Interviewer: What is the target?

Designer: A LuxR-type helix-turn-helix domain protein from Roseobacteraceae. The structures and binding changes described here are all computed, and none is measured.

Interviewer: The target sequence is: MSGLGHRESQIARDYASGESYQQIADRLCLAPSTVRTHLAAIYRKLGVSSKLDLRDRLGAGALHGGSLRDRN

The starting antibody Fv is: VH: EVQLQQSGAELVRAGSSVKMSCKASGYTFTEYPMNWVKQRPGQGLEWIGYIFPGNGRTKYNEKFKGKTTLTVDKSSSTAYMQLRSLTSEDSAVYFCARKRFDGSIDGFDYWGQGTTLTVSS VL: DIQMTQTTSSLSASLGDRVTISCRASQDIEDNLNWYQQKPDGTVKLLIYYADDLYSGVPSRFSGSGSGTDYSLTISNLEQEDIATYFCQQYYSTPYTFGGGTKLEIK

Structure prediction before any mutation:
């Protein structure tokens, strides 16, 4: 995922797979506000602003450990 | 206090272009995307698109691709929407609105007052 | 695109009444639904987010309910200031889409 850090990529995948921000925070031992900050940054970096658009963006390229489409 | 102050009403001729503005204050402009919404009498509300001010990334409703261009000026915390090739169908009130997302709240929590556009033939 | 339907376009009620405004999505939107109030002067405010969470500063007589494809906004103890048009809006995917609106009038 271009532009996402390791923690951001992990959070993006988990959120897109159906986990709530609270479940992610609990599992990663992060404050909920930290997860929210990461999600906002993920949206900004990917240019998406909805859950399904995030899921589609990640499913097109990343959810199974590889890019399904590389448009470069 | 968060405020979105939009530019004044416009009366323009069909075939021309217009650029309207939305000045944000009271929050970090680059934190959340700025959205634009069209309201025609009897047509309800239509989402046009958004722009992320920090990096300029945009998403457009396909209906408005080719009609609209969204830009920002970070130094003045101002978002702009340009409409081109104007027709009477573009006569409407146009709102800017901030989409807040902080893991709990997710919605257009602040709206500008609207800019009325009238396109004359 | 996800279609949002508010079948009631206008609604008349008396002060003190309890009114319910319905909104239906063309597919499951996983509670990614907001309610907005537009006053006669054109001012728009967020009332409810995530289907049933009350936005800060909104009176408690407003409440949201529903899930999946069917959602409702309820206004209890109707007051004069509640004269407005009410819109639902999904944010599950772009394009974001709005219901057609329900105009609330006082008899």
């Amino acid at each position: 995922m271009s532009g996402l850090g390791h923690r951001e990529s992990q959070i993006a995948r988990d959120y897109a797979s159906g986990e709530s921000y609270q479940q992610i925070a609990d599992r990663l031992c992060l404050a909920p506000s930290t997860v929210r900050t990461h999600l906002a940054a993920i949206y900004r970096k990917l240019g998406v602003s909805s859950k399904l658009d995030l899921r589609d963006r990640l499913g097109a390229g990343a959810l199974h450990g590889g890019s399904l489409r590389d448009r470069n | 206090e968060v405020q979105l102050q939009q530019s004044g009403a416009e009366l323009v001729r069909a075939g021309s272009s217009v650029k309207m503005s939305c000045k944000a204050s009271g929050y970090t402009f680059t934190e959340y995307p700025m959205n634009w919404v069209k309201q025609r009498p009897g047509q309800g509300l239509e989402w046009i698109g958004y722009i992320f001010p920090g990096n300029g990334r945009t998403k457009y409703n396909e209906k408005f691709k080719g009609k609209t261009t969204l830009t920002v000026d970070k130094s003045s915390s101002t978002a702009y929407m340009q409409l081109r090739s104007l027709t009477s169908e573009d006569s409407a009130v146009y709102f800017c609105a901030r989409k807040r997302f902080d893991g709990s709240i997710d919605g257009f929590d602040y709206w500008g007052q609207g800019t009325t556009l009238t396109v004359s033939s | 695109d996800i279609q949002m339907t508010q079948t009631t376009s206008s609604l008349s009620a008396s002060l003190g009444d309890r009114v319910t405004i319905s909104c239906r999505a063309s597919q499951d939107i996983e509670d990614n639904l907001n309610w907005y109030q537009q006053k006669p002067d054109g001012t728009v405010k967020l009332l409810i987010y995530y289907a049933d969470d009350l936005y800060s500063g909104v009176p408690s007589r407003f409440s949201g309910s529903g899930s999946g494809t069917d959602y409702s906004l309820t206004i209890s103890n109707l007051e004069q200031e509640d004269i407005a048009t009410y819109f639902c809006q999904q944010y599950y995917s772009t394009p974001y889409t709005f219901g057609g609106g329900t105009k609330l009038e006082i008899k």

Numbering each chain sequentially, with HC for heavy and LC for light, where is the site?

Designer: It centres on the target's G47–S50 loop, between a helix bearing R36, Y43 and R44 and another bearing K51, L52 and D53.

Interviewer: Is the variant with HC F101P and LC Y92G a stronger binder than the starting design, our first parent sequence?

Designer: No, it is predicted to be far weaker, with no reliable pose. HC F101 in CDR-H3 lies against target L39 and Y43, while LC Y92 in CDR-L3 touches target L52 and hydrogen-bonds to it, backbone to backbone. Both rings go together, so either loss could be responsible.

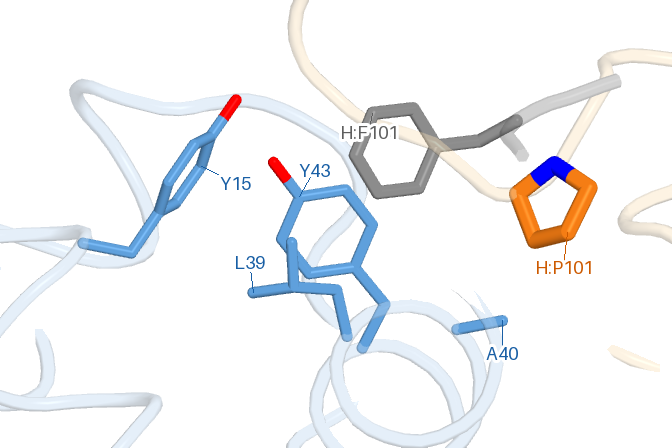
HC F101P near target L39 and Y43, with the old side chain gray, the new one orange and target residues blue. These views use one predicted model apiece and draw its polar contacts as dashes; the text goes by what most predictions agree on, which may be fewer bonds.

Interviewer: Is HC D106I better, worse or the same?

Designer: Worse, in the prediction, and its placement becomes uncertain. This CDR-H3 aspartate has no steady target contact, so the interface offers no explanation.

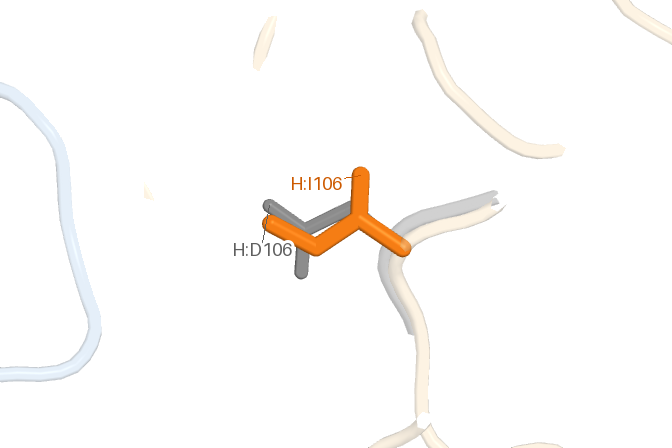
HC D106I, with no target residue close enough to draw.

Interviewer: Is binding lower or higher after HC F101Q?

Designer: Much lower, as modelled, with no dependable pose. A polar amide may be a poor substitute for the ring where, in this parent sequence, it meets target L39 and Y43.

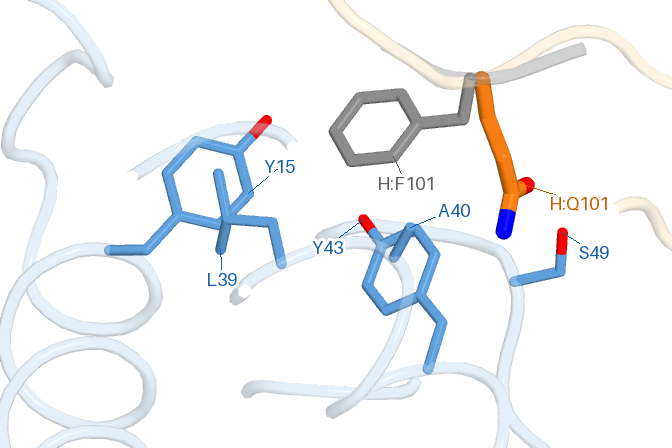
HC F101Q near target L39, Y43 and S49.

Interviewer: Is LC Y91Q with LC Y96I a gain or a loss?

Designer: A large predicted loss, leaving the complex ill-defined. In CDR-L3, LC Y91 only grazes target S50, but LC Y96 hydrogen-bonds to the side chain and backbone of target S49. Isoleucine has no hydroxyl for that, though its effect isn't isolated.

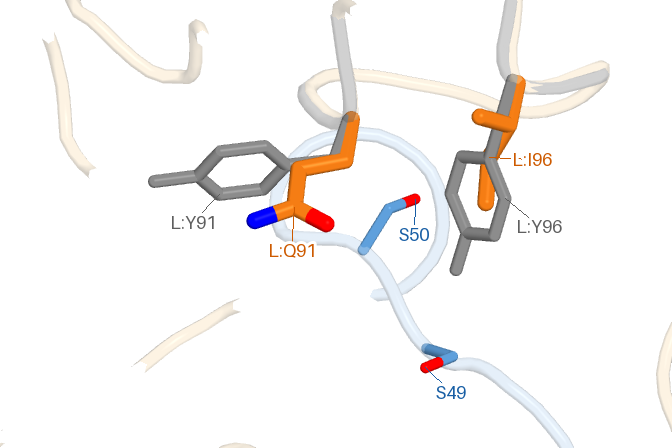
LC Y96I and LC Y91Q near target S49 and S50.

Interviewer: Does HC Y50H with LC S93G outperform the parent sequence?

Designer: Yes, it is predicted to, and it becomes the parent sequence. HC Y50 in CDR-H2 covers target G47–S49 and bonds to that backbone, whereas histidine just brushes target S49 and D53. LC S93 rests on target L52, which glycine hardly reaches. HC F52 also leaves target Y43 and R44, and HC N55 loses its bond to target R44. These losses don't explain the gain, and neither replacement can be credited alone.

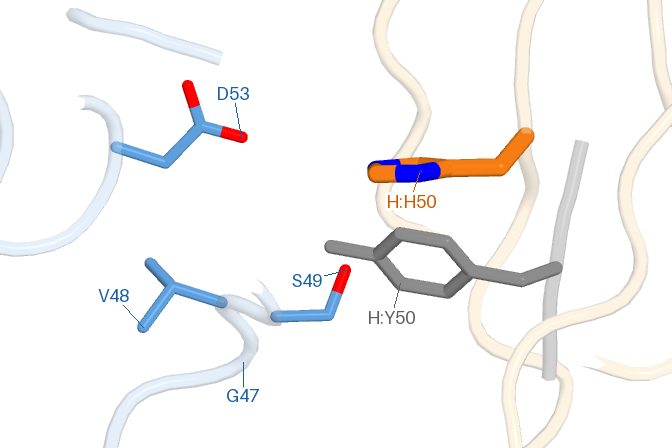
HC Y50H near target G47, V48, S49 and D53.

Interviewer: What is the expected outcome of LC G93L?

Designer: Likely severely impaired, with no convincing pose. The glycine sits close to target S50 and L52, so leucine may crowd that spot or restrict the bend of CDR-L3.

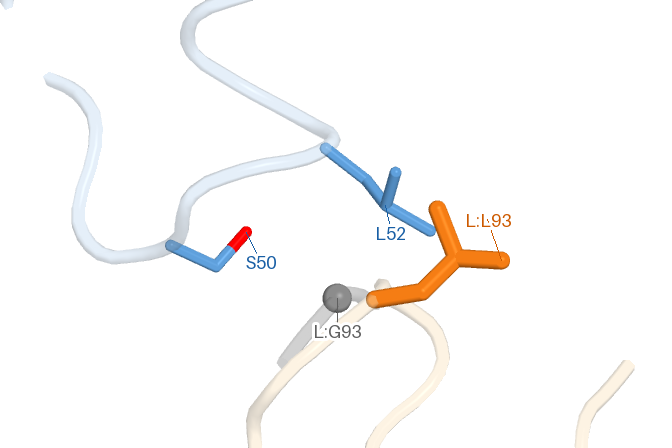
LC G93L near target S50 and L52.

Interviewer: Is HC Y32K a stronger binder?

Designer: No, it is computed to be far weaker and has no settled position. This CDR-H1 tyrosine only skims target R44. Lysine might repel that arginine, or the ring may support its own loop.

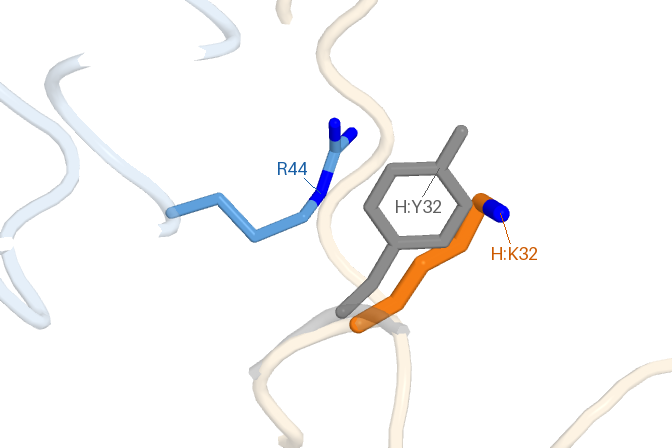
HC Y32K near target R44.

Interviewer: Is HC P33N better, worse or the same?

Designer: About the same by prediction, so the parent sequence stays. The CDR-H1 proline's faint contact with target S49 goes and the pose shifts. HC F52 trades target G47 and V48 for R44, HC F101 reaches target L39, and the HC G103 backbone bonds to target T37. The exchanges seem to cancel.

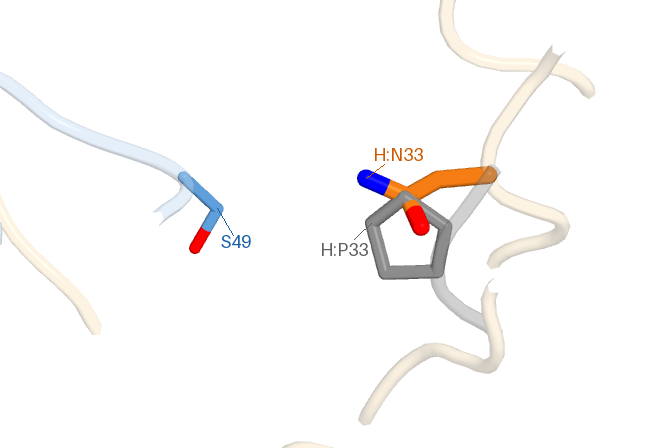
HC P33N near target S49.

Interviewer: Is binding lower or higher after LC Y92S?

Designer: Far lower, in the model, and the pose is unreliable. The tyrosine now lies against target K51 and L52, with backbone hydrogen bonds to both. Serine could make those bonds too, so the ring's packing probably holds them in place.

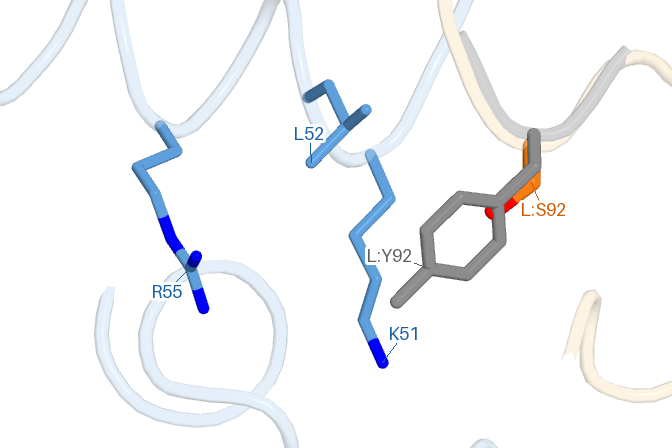
LC Y92S near target K51, L52 and R55.

Interviewer: Is LC E30L with LC Y96W a gain or a loss?

Designer: A heavy predicted loss, without a trustworthy pose. Leucine cannot keep the salt bridge from LC E30 in CDR-L1 to target K51. Tryptophan is bulkier than LC Y96 and lacks its hydroxyl for target S49. Either could matter.

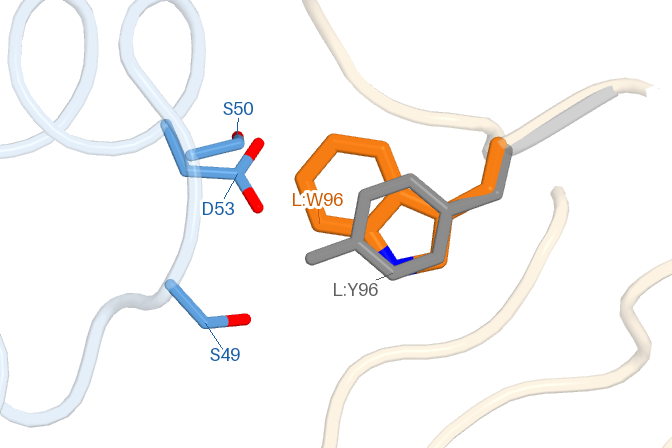
LC Y96W near target S49, S50 and D53.

Interviewer: Does HC F101R with HC D102F outperform the parent sequence?

Designer: No, the prediction is that it probably underperforms. Arginine keeps the phenylalanine's contacts with target Y43, R44 and S49, loses A40 and bonds to the V48 backbone. HC 102 stays marginal, near target A40. HC S104 and LC E30 gain packing, but HC K99 loses its bond to the target S49 backbone, which may outweigh that.

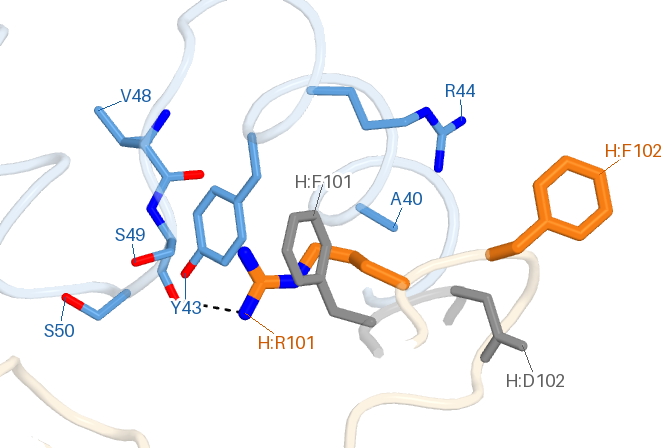
HC F101R and HC D102F near target A40, Y43, R44, V48 and S49.

Interviewer: What do you expect from LC G93N with LC T94Y?

Designer: Binding is likely much impaired, with no clear pose. LC T94 hydrogen-bonds to target D53, and tyrosine may be too long to do so. Asparagine also adds bulk near target S50 and L52, so the cause is ambiguous.

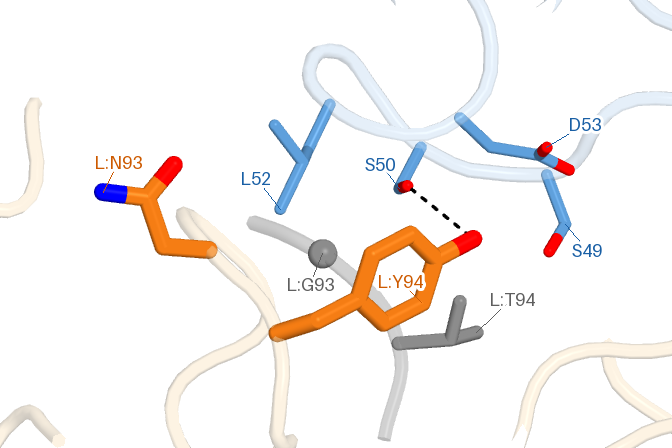
LC T94Y and LC G93N near target S49, S50, L52 and D53.

Interviewer: Is HC F52H with LC Y92W a stronger binder?

Designer: No, far weaker as computed, and its docking is uncertain. HC F52 in CDR-H2 covers target G47 and V48, which may suit polar histidine less. Tryptophan may fit poorly against target K51 and L52. The two effects can't be separated.

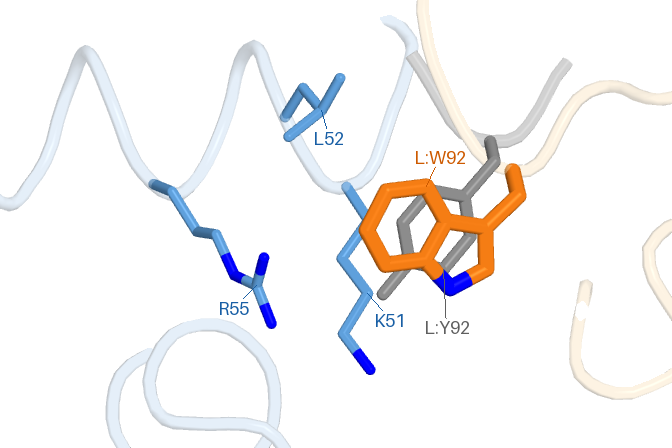
LC Y92W near target K51, L52 and R55.

Interviewer: Is HC K59S with LC Y96K better, worse or the same?

Designer: Much worse in the model, with no firm pose. Serine gives up the salt bridge from HC K59 in CDR-H2 to target D53, while lysine puts a flexible charge where LC Y96 meets target S49 and S50. Both are plausible costs.

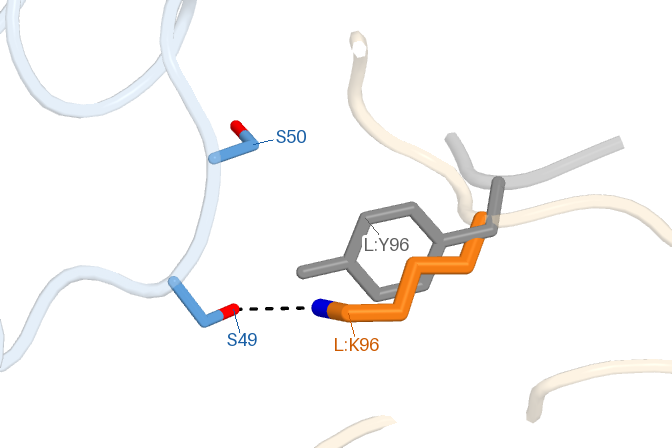
LC Y96K near target S49 and S50.

Interviewer: Is binding lower or higher after HC F52Y with LC G93N?

Designer: Predicted binding is far lower, and no credible pose emerges. Tyrosine adds a hydroxyl to the ring on target G47 and V48. Asparagine again displaces the LC glycine, which fits a shortage of room there without proving it.

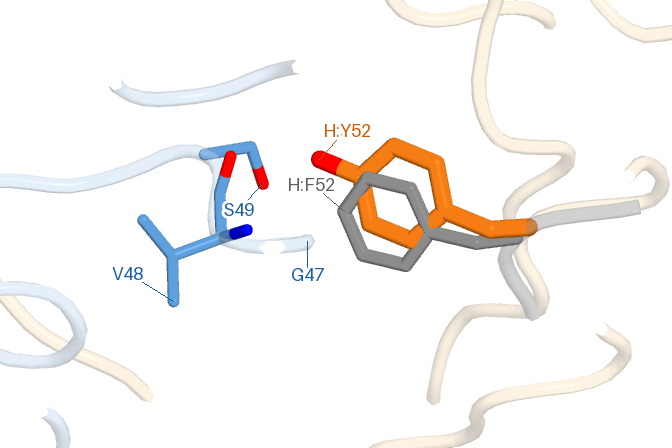
HC F52Y near target G47, V48 and S49.

Interviewer: Is HC F101Q a gain or a loss on the current parent sequence?

Designer: A predicted gain, and it is carried forward. Glutamine keeps the packing on target Y43 and S49, gives up A40 and R44, and hydrogen-bonds to the V48 backbone. HC K99 gains packing on target S49 and LC E30 on target S20, while LC D31 bonds to target Y21.

The same replacement fares far worse before HC Y50H and LC S93G, which may bring this position within reach of the target loop. Arginine makes that backbone bond too, in a probably weaker variant, so the bond alone seems insufficient.

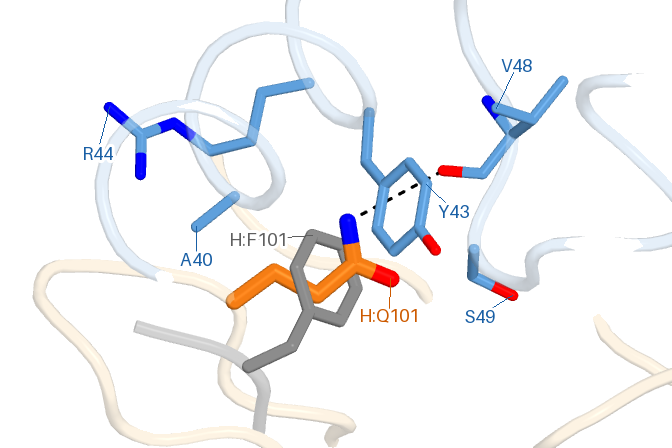
HC F101Q near target A40, Y43, R44, V48 and S49.

Interviewer: Does LC Y92N outperform the parent sequence?

Designer: No, it is predicted to fall far short, with no assured pose. Like serine, asparagine probably offers too little surface to target K51 and L52.

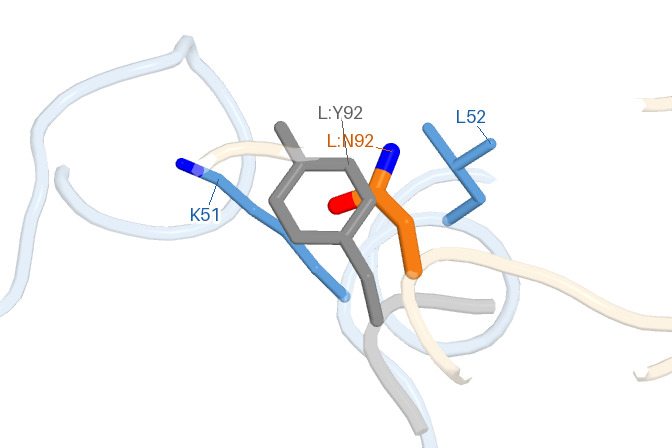
LC Y92N near target K51 and L52.

Interviewer: What is the expected outcome of HC S104D with LC N32L?

Designer: Likely improved, and both are kept. In CDR-H3, the serine only brushes target S33, R36 and T37, whereas aspartate packs on S33 and forms a salt bridge with R36. In CDR-L1, the asparagine grazes target Y15, whereas leucine rests on target Y21, though LC D31 loses its bond there. Charge pairing and nonpolar contact may both contribute.

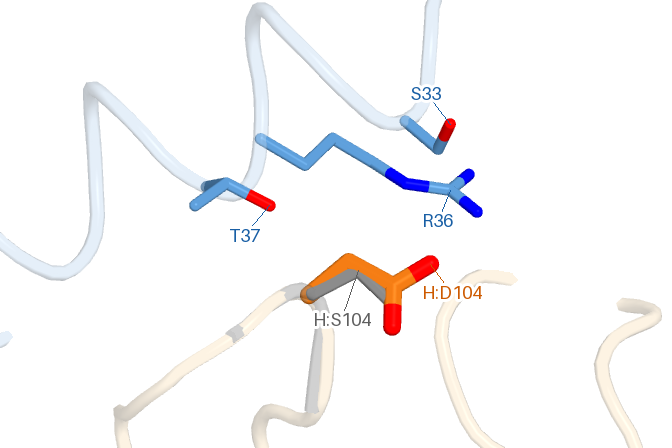
HC S104D near target S33, R36 and T37.

Interviewer: Which design is best overall?

Designer: That last variant, carrying HC Y50H, F101Q and S104D with LC N32L and S93G. It is predicted to bind far better than the start, with a confidently modelled interface.

Its sequence is: VH: EVQLQQSGAELVRAGSSVKMSCKASGYTFTEYPMNWVKQRPGQGLEWIGHIFPGNGRTKYNEKFKGKTTLTVDKSSSTAYMQLRSLTSEDSAVYFCARKRQDGDIDGFDYWGQGTTLTVSS VL: DIQMTQTTSSLSASLGDRVTISCRASQDIEDLLNWYQQKPDGTVKLLIYYADDLYSGVPSRFSGSGSGTDYSLTISNLEQEDIATYFCQQYYGTPYTFGGGTKLEIK

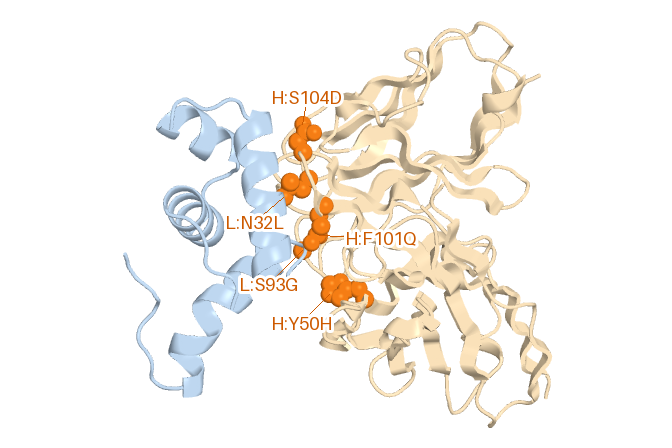
The final complex, target pale blue and binder pale orange, with side chains that differ from the start as orange spheres.

Interviewer: What does this target want from a binder?

Designer: The predictions favor tyrosine at LC 92 against target K51 and L52, with tiny glycine beside it at LC 93. The target's G47–S50 loop takes packing from HC F52 and hydrogen bonds from HC K99, LC Y96 and, in the later background, HC Q101.

Around that core, the favored design matches charges: HC D104 and LC D53 to target R36, HC E31 to target R44, LC E30 to target K51, and HC K59 to target D53, which LC T94 also hydrogen-bonds. LC L32 and LC Y50 give target Y21 nonpolar partners.

The predictions argue against small polar residues at LC 92, bulk at LC 93, lysine at HC 32 and isoleucine at HC 106. Every variant replacing HC F52 or LC Y96 also fares badly, though each carries a second change.